# Side-chain substitutions in a minibinder against a Shewanella YagK/YfjJ domain-containing protein

The target was a YagK/YfjJ domain-containing protein from Shewanella.

Target sequence: MNTMIDQLLTALDHYSKILLVRFDLHVYTETPNNSLISKYRKTLLRYLDKHYQSKVWFFWVREQTPRSDKAHYHCFILLNGHKAKSGWGAFQQVQKACYMYPDTSARLPESASYKVERKGLKGLDSAILRISYLAKNYSKELTPNKVKRFQTSSSRA

Starting binder sequence: GWKEFLLRLAEDVAAGRGSFARRLGLVLYAQFPEPFDKLMAIVEDPGRSAAEREEILDEFARALRANPHHRLYRELAAEFMEERRRRAQ

Here is the predicted structure of the unmutated complex.
Amino acid sequence: MNTMIDQLLTALDHYSKILLVRFDLHVYTETPNNSLISKYRKTLLRYLDKHYQSKVWFFWVREQTPRSDKAHYHCFILLNGHKAKSGWGAFQQVQKACYMYPDTSARLPESASYKVERKGLKGLDSAILRISYLAKNYSKELTPNKVKRFQTSSSRA
Amino acid sequence: GWKEFLLRLAEDVAAGRGSFARRLGLVLYAQFPEPFDKLMAIVEDPGRSAAEREEILDEFARALRANPHHRLYRELAAEFMEERRRRAQ
């Protein structure tokens, strides 16, 4: 939770309006580590940055499963809300990135996008509620000696 | 400054006054859990000495100034205090 909120605050430091877009990413090939999503992340960040011409943030958490040969990632993107008005446009870039990695598939869940404004922190509580589900799953399953279960990253320094 | 902002925020959070206070309280608790708990105790414990209250406020103010988001917090604090003034008229 603290890491996700810090990411939101970092984004609000950069832009007075932020669009949060949730999506799910499935990997259908054996992935005992996170090398594929690391490559996917780099591609997606490049596509989003080029498309929106602004700094972008990407977060993922890997779903804990007993059969760890396939991976399911719960993801969100933070976009400059002055440039990104809907989740649909962002999801087109998510899909475009999936075409570079044939064993990946992305899904846009219901209620996938959330607007957050610096002024009055409008929309912050709905956004936090939406991502709090990810924080609970991460905290429950995280141990010091396992592979990384989540990552934060951005398109620019 | 910071001390008046923190005290007024804690009062509004404790009283359930306003959605901005709630959102700002949620952020400050997430980022500064121990300082925020101490801050809330000021409004919940009338027996605290003035010196003890002042030290709690000083500690939190220092934490805010040292935080990477300090400019954002200053802007939010100013907005909160302005909104509060308008509601008090």

All structures and effects on binding described here were computed from models of the interface, and none was measured.

## Helix 2 and its neighbors

The first mutant was Arg23Ile + Leu24Ile + Ala30Thr + Leu76Met. In the parent, here the starting binder, Arg23 formed a salt bridge with target Asp125, hydrogen-bonded to the Gly120 backbone and lay against Leu121. Binder Leu24 grazed target Leu121, Ala30 grazed Asn2 and Ile5, and Leu76, in helix 5, rested on Leu121.

The mutant was predicted to be a looser binder than the parent and was set aside. Ile23 touched target Leu124 and Asp125 but could make neither polar bond, while Ile24 and Met76 met Leu121 and Thr30 added little. Losing those bonds without a polar replacement may have contributed.

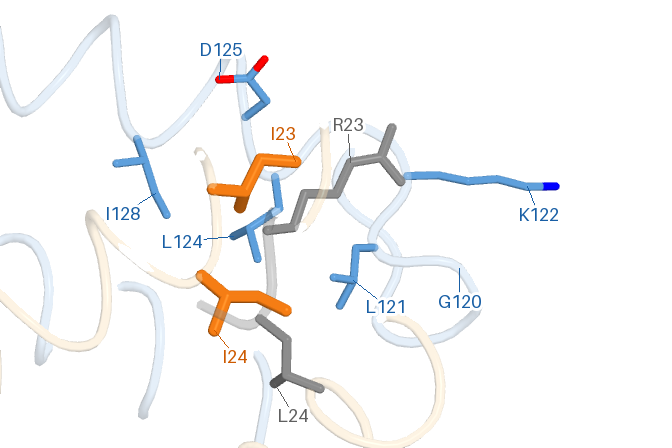
Arg23Ile and Leu24Ile near target Gly120, Leu121 and Asp125, with old side chains in gray, new ones in orange and target residues in blue. Each close-up shows one of several predicted models, with close polar atoms joined by dashes; the text counts only contacts that most of the models share.

Leu26Ile + Val27Thr + Gln31Arg + His69Gln followed. Binder Leu26 had contacted target Ile128, and Val27 had contacted Leu9 and Leu124. Gln31 and the loop residue His69 both touched target Leu9, the former hydrogen-bonding to Asn2 and the latter to Asp6 and Asp13.

Predicted affinity decreased sharply, and the parent was kept. The model could not place the mutant reliably, so no single substitution could be blamed.

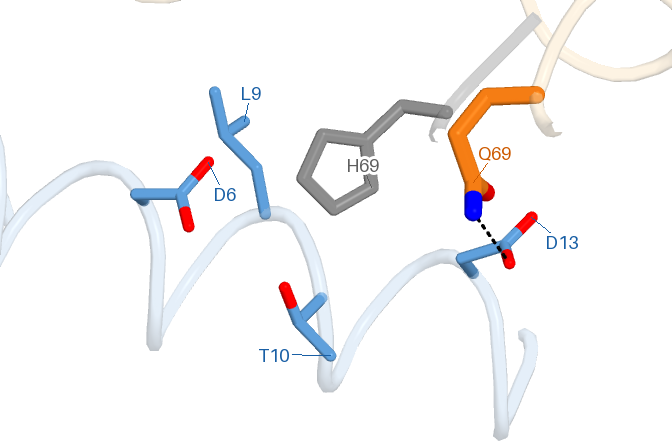
His69Gln beside target Asp6, Leu9, Thr10 and Asp13.

Arg23Val + Gln31Arg replaced the binder's links to target Gly120 and Asp125 at one end of helix 2 and to Asn2 at the other.

Modelled binding deteriorated greatly, and the pair was dropped. No dependable complex emerged. Valine is branched at the beta carbon and has no polar side-chain group, while arginine would bring a charge near hydrophobic target Leu9. Either could have been harmful.

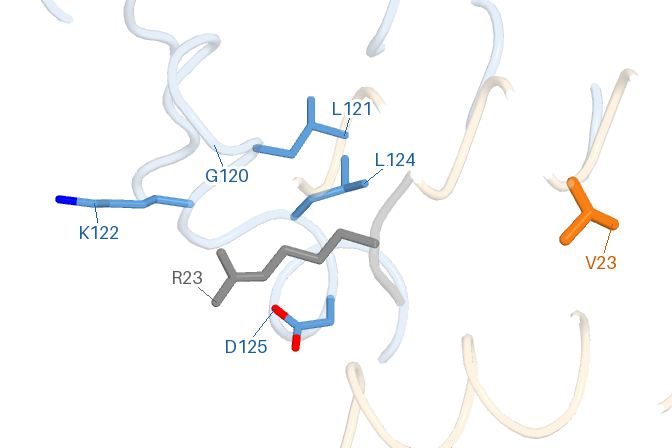
Arg23Val near target Gly120, Leu121 and Asp125, with the mutant superimposed on the parent's pose.

Arg22Glu + Leu26Pro altered successive turns of helix 2, where Arg22 paired with target Asp125 and Leu26 leaned on Ile128.

This mutant was expected to engage the target far less strongly than the parent, which stayed in place. Its position on the target was uncertain. Glutamate would probably repel Asp125, and proline, lacking a backbone amide hydrogen, tends to break helices.

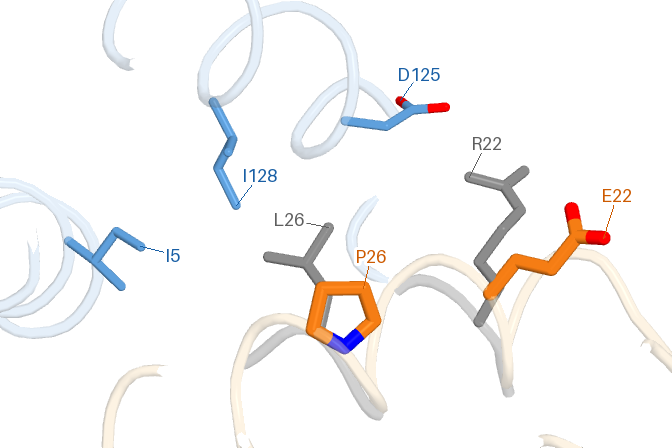
Leu26Pro and Arg22Glu with target Ile5, Asp125 and Ile128.

## The target's N-terminal helix

In Gln31Leu + Pro68Lys, the outgoing glutamine had hydrogen-bonded to target Asn2 and touched Leu9. Pro68, in a binder loop, had made no lasting contact.

The result was a tighter predicted binder, which became the parent. Leu31 settled against target Ile5 and Leu9, and Lys68 formed a salt bridge with Asp6. The binder's Ala30 backbone now hydrogen-bonded to Asn2, and Tyr73 reached Leu9. Both substitutions plausibly suited a helix that presents hydrophobic and acidic residues side by side, but their contributions were not separated.

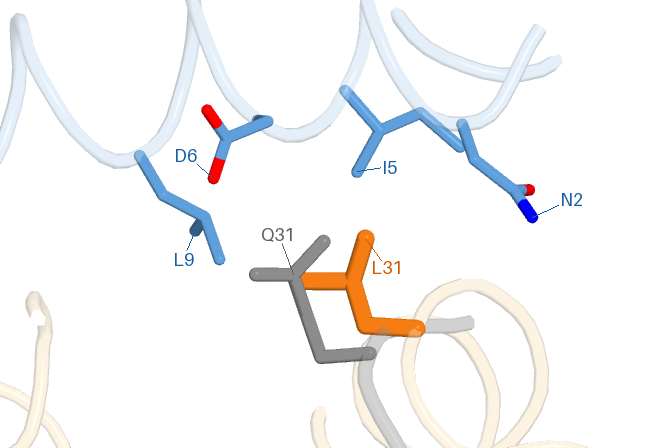
Gln31Leu beside target Asn2, Ile5, Asp6 and Leu9.

## The surface from target Gly120 to Ile128

Phe20Lys + Leu26Ile changed two hydrophobic binder residues. In the new parent, Phe20 lay over target Gly120 and Leu26 against Asp125.

Computed affinity fell far below the parent's, and neither substitution was retained. The model gave no trustworthy arrangement of the chains. Lysine lacks a flat ring to cover the glycine, and isoleucine moves leucine's branch closer to the helix backbone, so both may have fitted poorly.

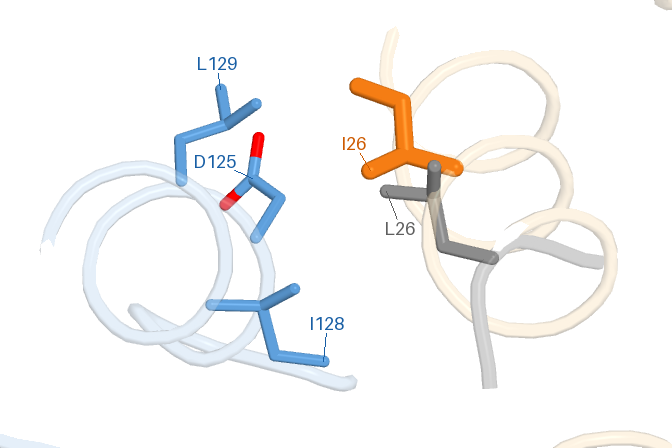
Leu26Ile with target Asp125, Ile128 and Leu129.

Next came Arg23Val + Leu26Ile + Leu31Thr + Leu76Trp. Binder Arg23 had bonded to target Gly120 and Asp125, while the three leucines had contacted, respectively, Asp125, the Ile5 and Leu9 pair, and Leu121.

Binding was predicted to deteriorate severely, so the parent stood. No reliable placement was found. Three added beta-branched residues could have destabilized helix 2, and tryptophan may have crowded Leu121.

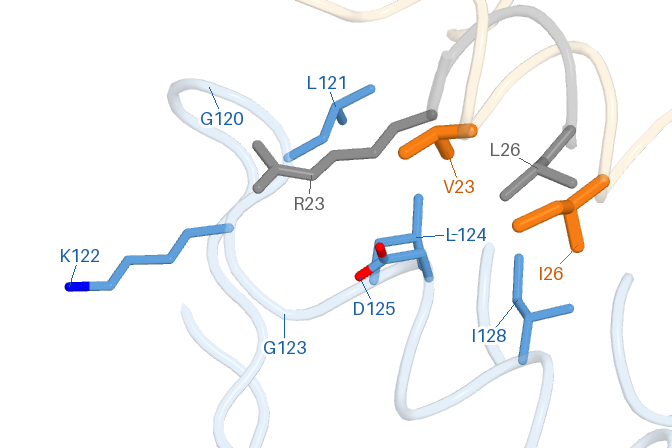
Arg23Val and Leu26Ile near target Leu121, Leu124, Asp125 and Ile128.

Phe20Tyr + Glu79Trp involved two binder residues that met at target Gly120. Phe20 covered it, while Glu79, in helix 5, hydrogen-bonded to its backbone and lay along Lys119.

In the model, this mutant engaged the target much less strongly and was discarded. Its contacts could not be assigned with confidence. Tryptophan removed a carboxylate suited to accepting a backbone hydrogen bond, although the tyrosine could also have contributed.

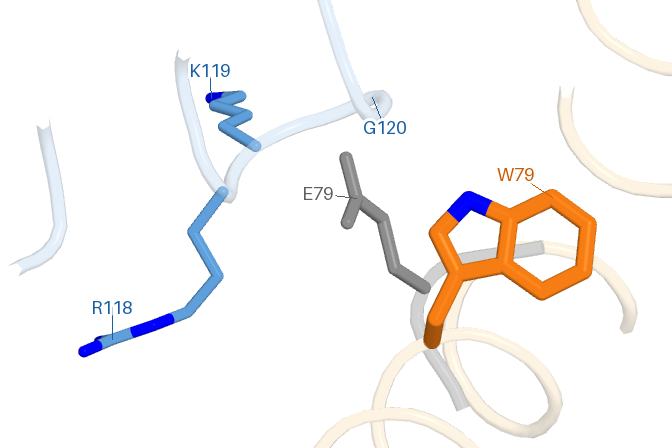
Glu79Trp by target Arg118, Lys119 and Gly120, with the mutant overlaid on the parent's pose.

Arg23Ser + Lys38Arg removed the arginine that bonded to target Gly120 and Asp125. Binder Lys38, in helix 3, had no stable contact with the target.

The mutant was predicted to bind more tightly and became the parent. Ser23 touched target Leu121 and hydrogen-bonded to the backbones of Leu121 and Asp125. Binder Arg22, Leu26 and Ala30 gained packing on target Asp125, Leu129 and Ile5, respectively, while Leu31 lost Leu9. Since Arg38 stayed off the interface, serine was the likelier cause. Its small size and hydroxyl may have allowed a close, bonded approach unavailable to isoleucine or valine.

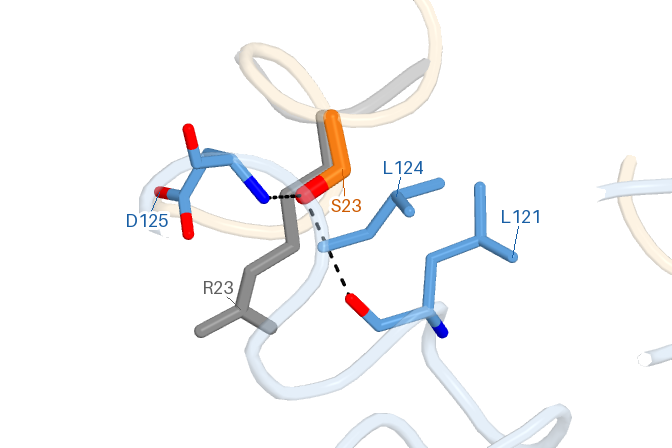
Arg23Ser with target Leu121, Leu124 and Asp125, the parent being superimposed on the mutant's pose.

## The flanks of the interface

Leu26Ser + Tyr73Ile was made in a parent whose Leu26 contacted target Asp125, Ile128, Leu129 and Phe150, and whose Tyr73 rested on Leu9.

Predicted affinity decreased, and the parent was retained. Ser26 only brushed Ile128, and Ile73 made no persistent contact. The binder shifted, with Ser23 exchanging its bonds to the target backbone for another hydrogen bond to Asp125. Lost hydrophobic packing on both sides probably loosened its seat.

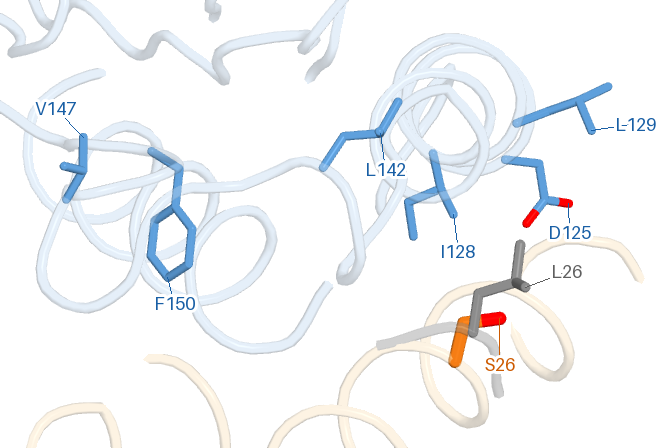
Leu26Ser near target Asp125, Ile128, Leu129 and Phe150.

In Leu24Met + Tyr29Ala + Glu55Arg + His70Arg, binder Leu24 had touched target Leu121, and Tyr29 had touched Lys146 and Phe150. Glu55, in helix 4, and His70, in helix 5, had no regular target partners.

Modelled binding improved, and all four substitutions were carried forward. Met24 kept the Leu121 contact, but Ala29 and both arginines stayed clear of the target. Binder Leu26, Ala30 and Leu72 lost contact with target Leu129, Ile5 and Asp13, respectively. The contacts did not explain the gain, though they showed that Tyr29 was dispensable in this combination.

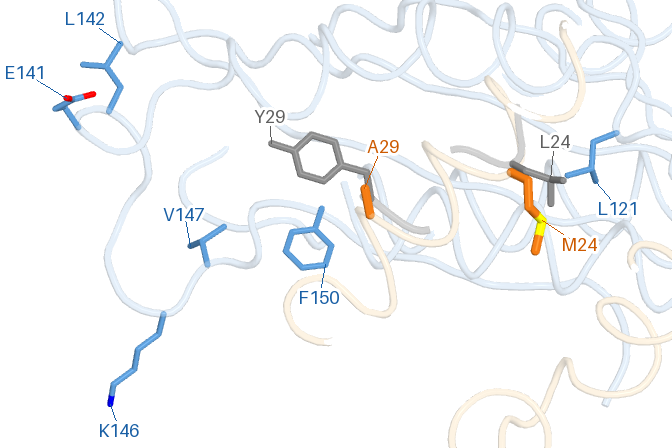
Tyr29Ala and Leu24Met with target Leu121, Lys146 and Phe150.

## Contacts around target Leu9 and Gly120

Leu31Met + Glu79Lys replaced a binder leucine that now sat on target Asn2 and Ile5, and the glutamate that met Lys119 and the Gly120 backbone.

The mutant was a far looser predicted binder and was not kept. Met31 extended its contacts to target Asp6 and Leu9, but Lys79 disengaged and binder Arg22 lost packing on Asp125. The charge reversal was the likelier liability, because lysine cannot accept glutamate's hydrogen bond and may be repelled by target Lys119.

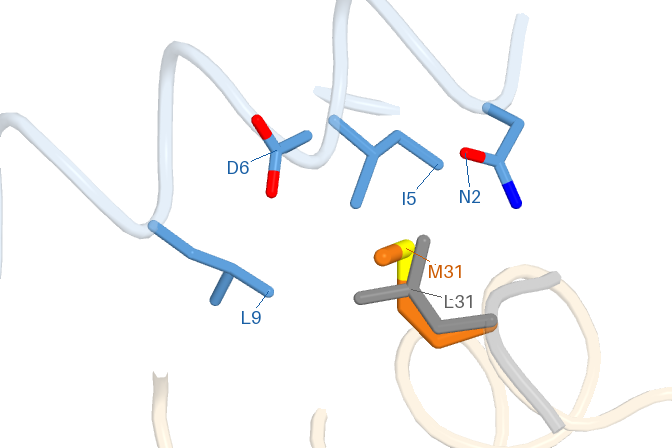
Leu31Met beside target Asn2, Ile5, Asp6 and Leu9.

Phe20Tyr + His69Leu came next. Binder Phe20 covered target Gly120 and Leu121, while His69 hydrogen-bonded to Asp6 and Asp13 and touched Leu9 and Thr10.

Computed affinity dropped steeply, leaving the parent unchanged. Tyr20 preserved the ring's contacts, whereas Leu69 touched Leu9 and Asp13 without hydrogen bonding. Placing a hydrocarbon between two aspartates was probably costly. However, Tyr20 had also appeared in an earlier weak mutant and could not be cleared.

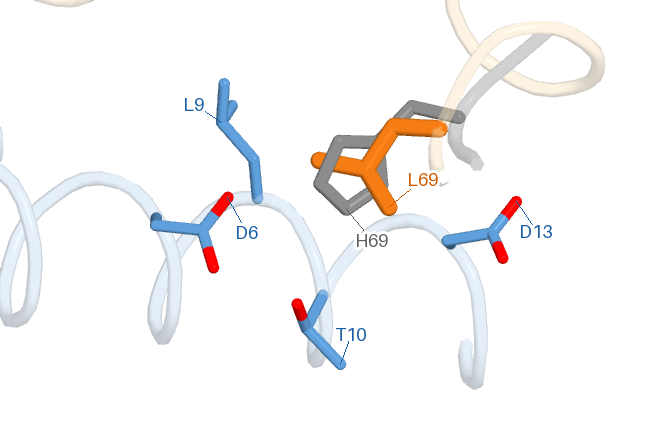
His69Leu among target Asp6, Leu9, Thr10 and Asp13.

Val27Leu + Glu79Lys enlarged a binder residue resting on target Leu9 and again replaced the glutamate at Lys119 and Gly120.

Predicted binding deteriorated greatly, and the mutant was rejected. Leu27 reached target Leu9, Leu124 and Ile128, but Lys79 once more lost its hold. Both Glu79Lys mutants had thus fared badly despite broader packing by the accompanying substitution, which strengthened the inference that Glu79 mattered.

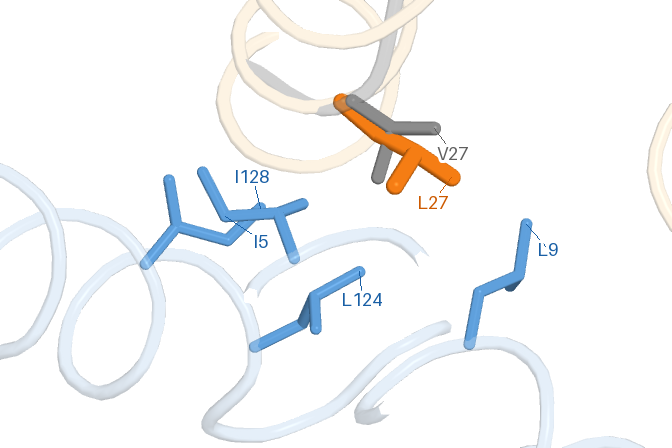
Val27Leu near target Ile5, Leu9, Leu124 and Ile128, with the parent overlaid on the mutant's pose.

## The face of helix 5

Tyr73Phe + Leu76Ala trimmed the binder residues lying on target Leu9 and Leu121, respectively.

This mutant was expected to engage the target about as strongly as the parent, which was kept. Phe73 and Ala76 each retained the original partner. Apparently neither the tyrosine hydroxyl nor the full bulk of the leucine was needed.

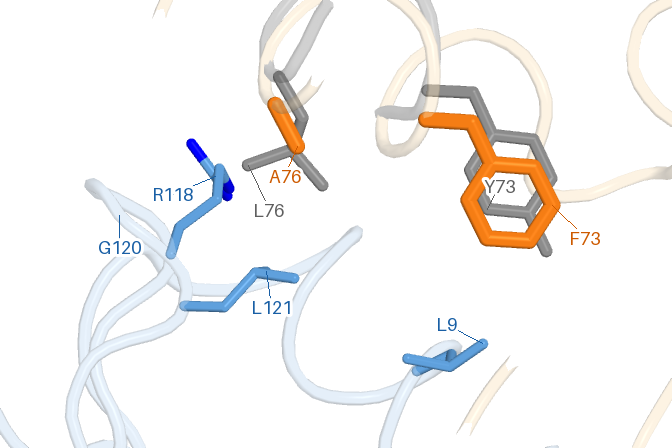
Leu76Ala and Tyr73Phe with target Leu9, Arg118, Gly120 and Leu121.

In Phe20Leu + Val27Ala + Leu72Phe + Tyr73Asp, the outgoing Phe20 had covered target Gly120 and Leu121. Binder Val27, Leu72 and Tyr73 had all converged on target Leu9, with Leu72 also touching Arg118.

The model rated this a much looser binder, and it was set aside. Leu20 kept its partners and Phe72 held Leu9, but Ala27 made only glancing contact and Asp73 detached. Binder Leu31 lost target Asn2 and Ile5, and binder Arg71 came near the like charge of target Arg118. Thinner packing around Leu9 was one plausible cause among several.

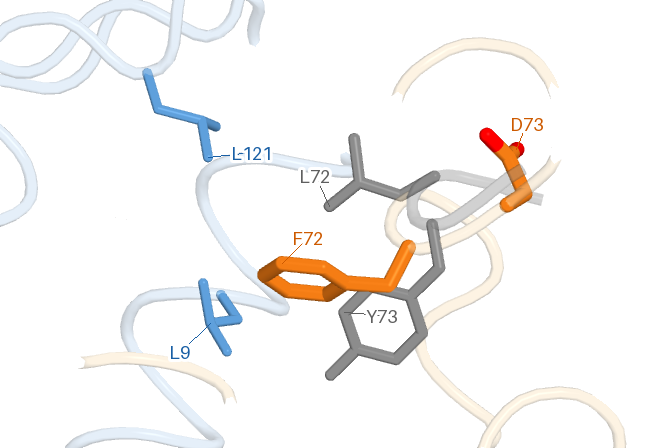
Leu72Phe and Tyr73Asp near target Leu9 and Leu121, with the parent superimposed on the mutant's pose.

## The resulting binder

The best design carried Arg23Ser + Leu24Met + Tyr29Ala + Gln31Leu + Lys38Arg + Glu55Arg + Pro68Lys + His70Arg. It was predicted to bind far better than the starting binder, with a confidently modelled interface.

Final binder sequence: GWKEFLLRLAEDVAAGRGSFARSMGLVLAALFPEPFDRLMAIVEDPGRSAAERERILDEFARALRANKHRRLYRELAAEFMEERRRRAQ

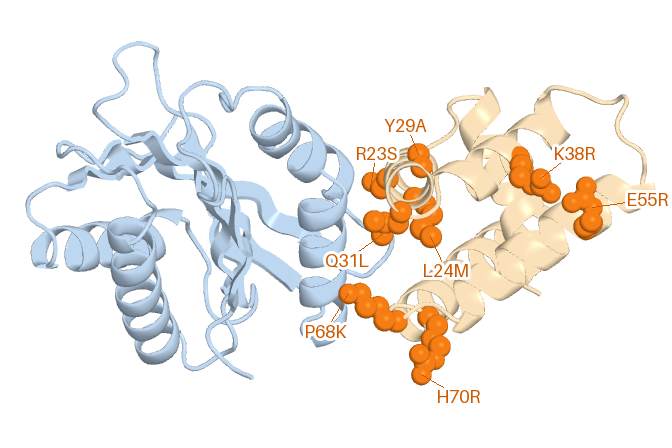
The whole final complex, with the target in pale blue, the binder in pale orange and side chains that differ from the start as orange spheres.

## What the target wants from a binder

Along the target's N-terminal helix, the predictions favored hydrophobic packing bordered by polar bonds. Binder Val27, Leu72 and an aromatic ring at 73 covered target Leu9, and Leu31 covered Ile5. Lys68 paired with target Asp6, and His69 bridged Asp6 and Asp13.

At the target's 119–121 loop and the following helix, they favored binder Phe20 over Gly120, Glu79 bonded to the Gly120 backbone, and a small hydrogen-bonding serine at 23. Binder Arg22 paired with target Asp125, Leu26 lay against Ile128, and Met24 met Leu121, where position 76 could be leucine or alanine.

The predictions disfavored mutants with beta-branched residues at binder position 23, any tested replacement of Phe20, Leu26, His69 or Glu79, reversed charge at 22, arginine at 31, or no ring at 73. Because substitutions always came in groups, these preferences remain inferences. Additional packing did not guarantee better predicted binding, especially when a well-placed polar bond was lost.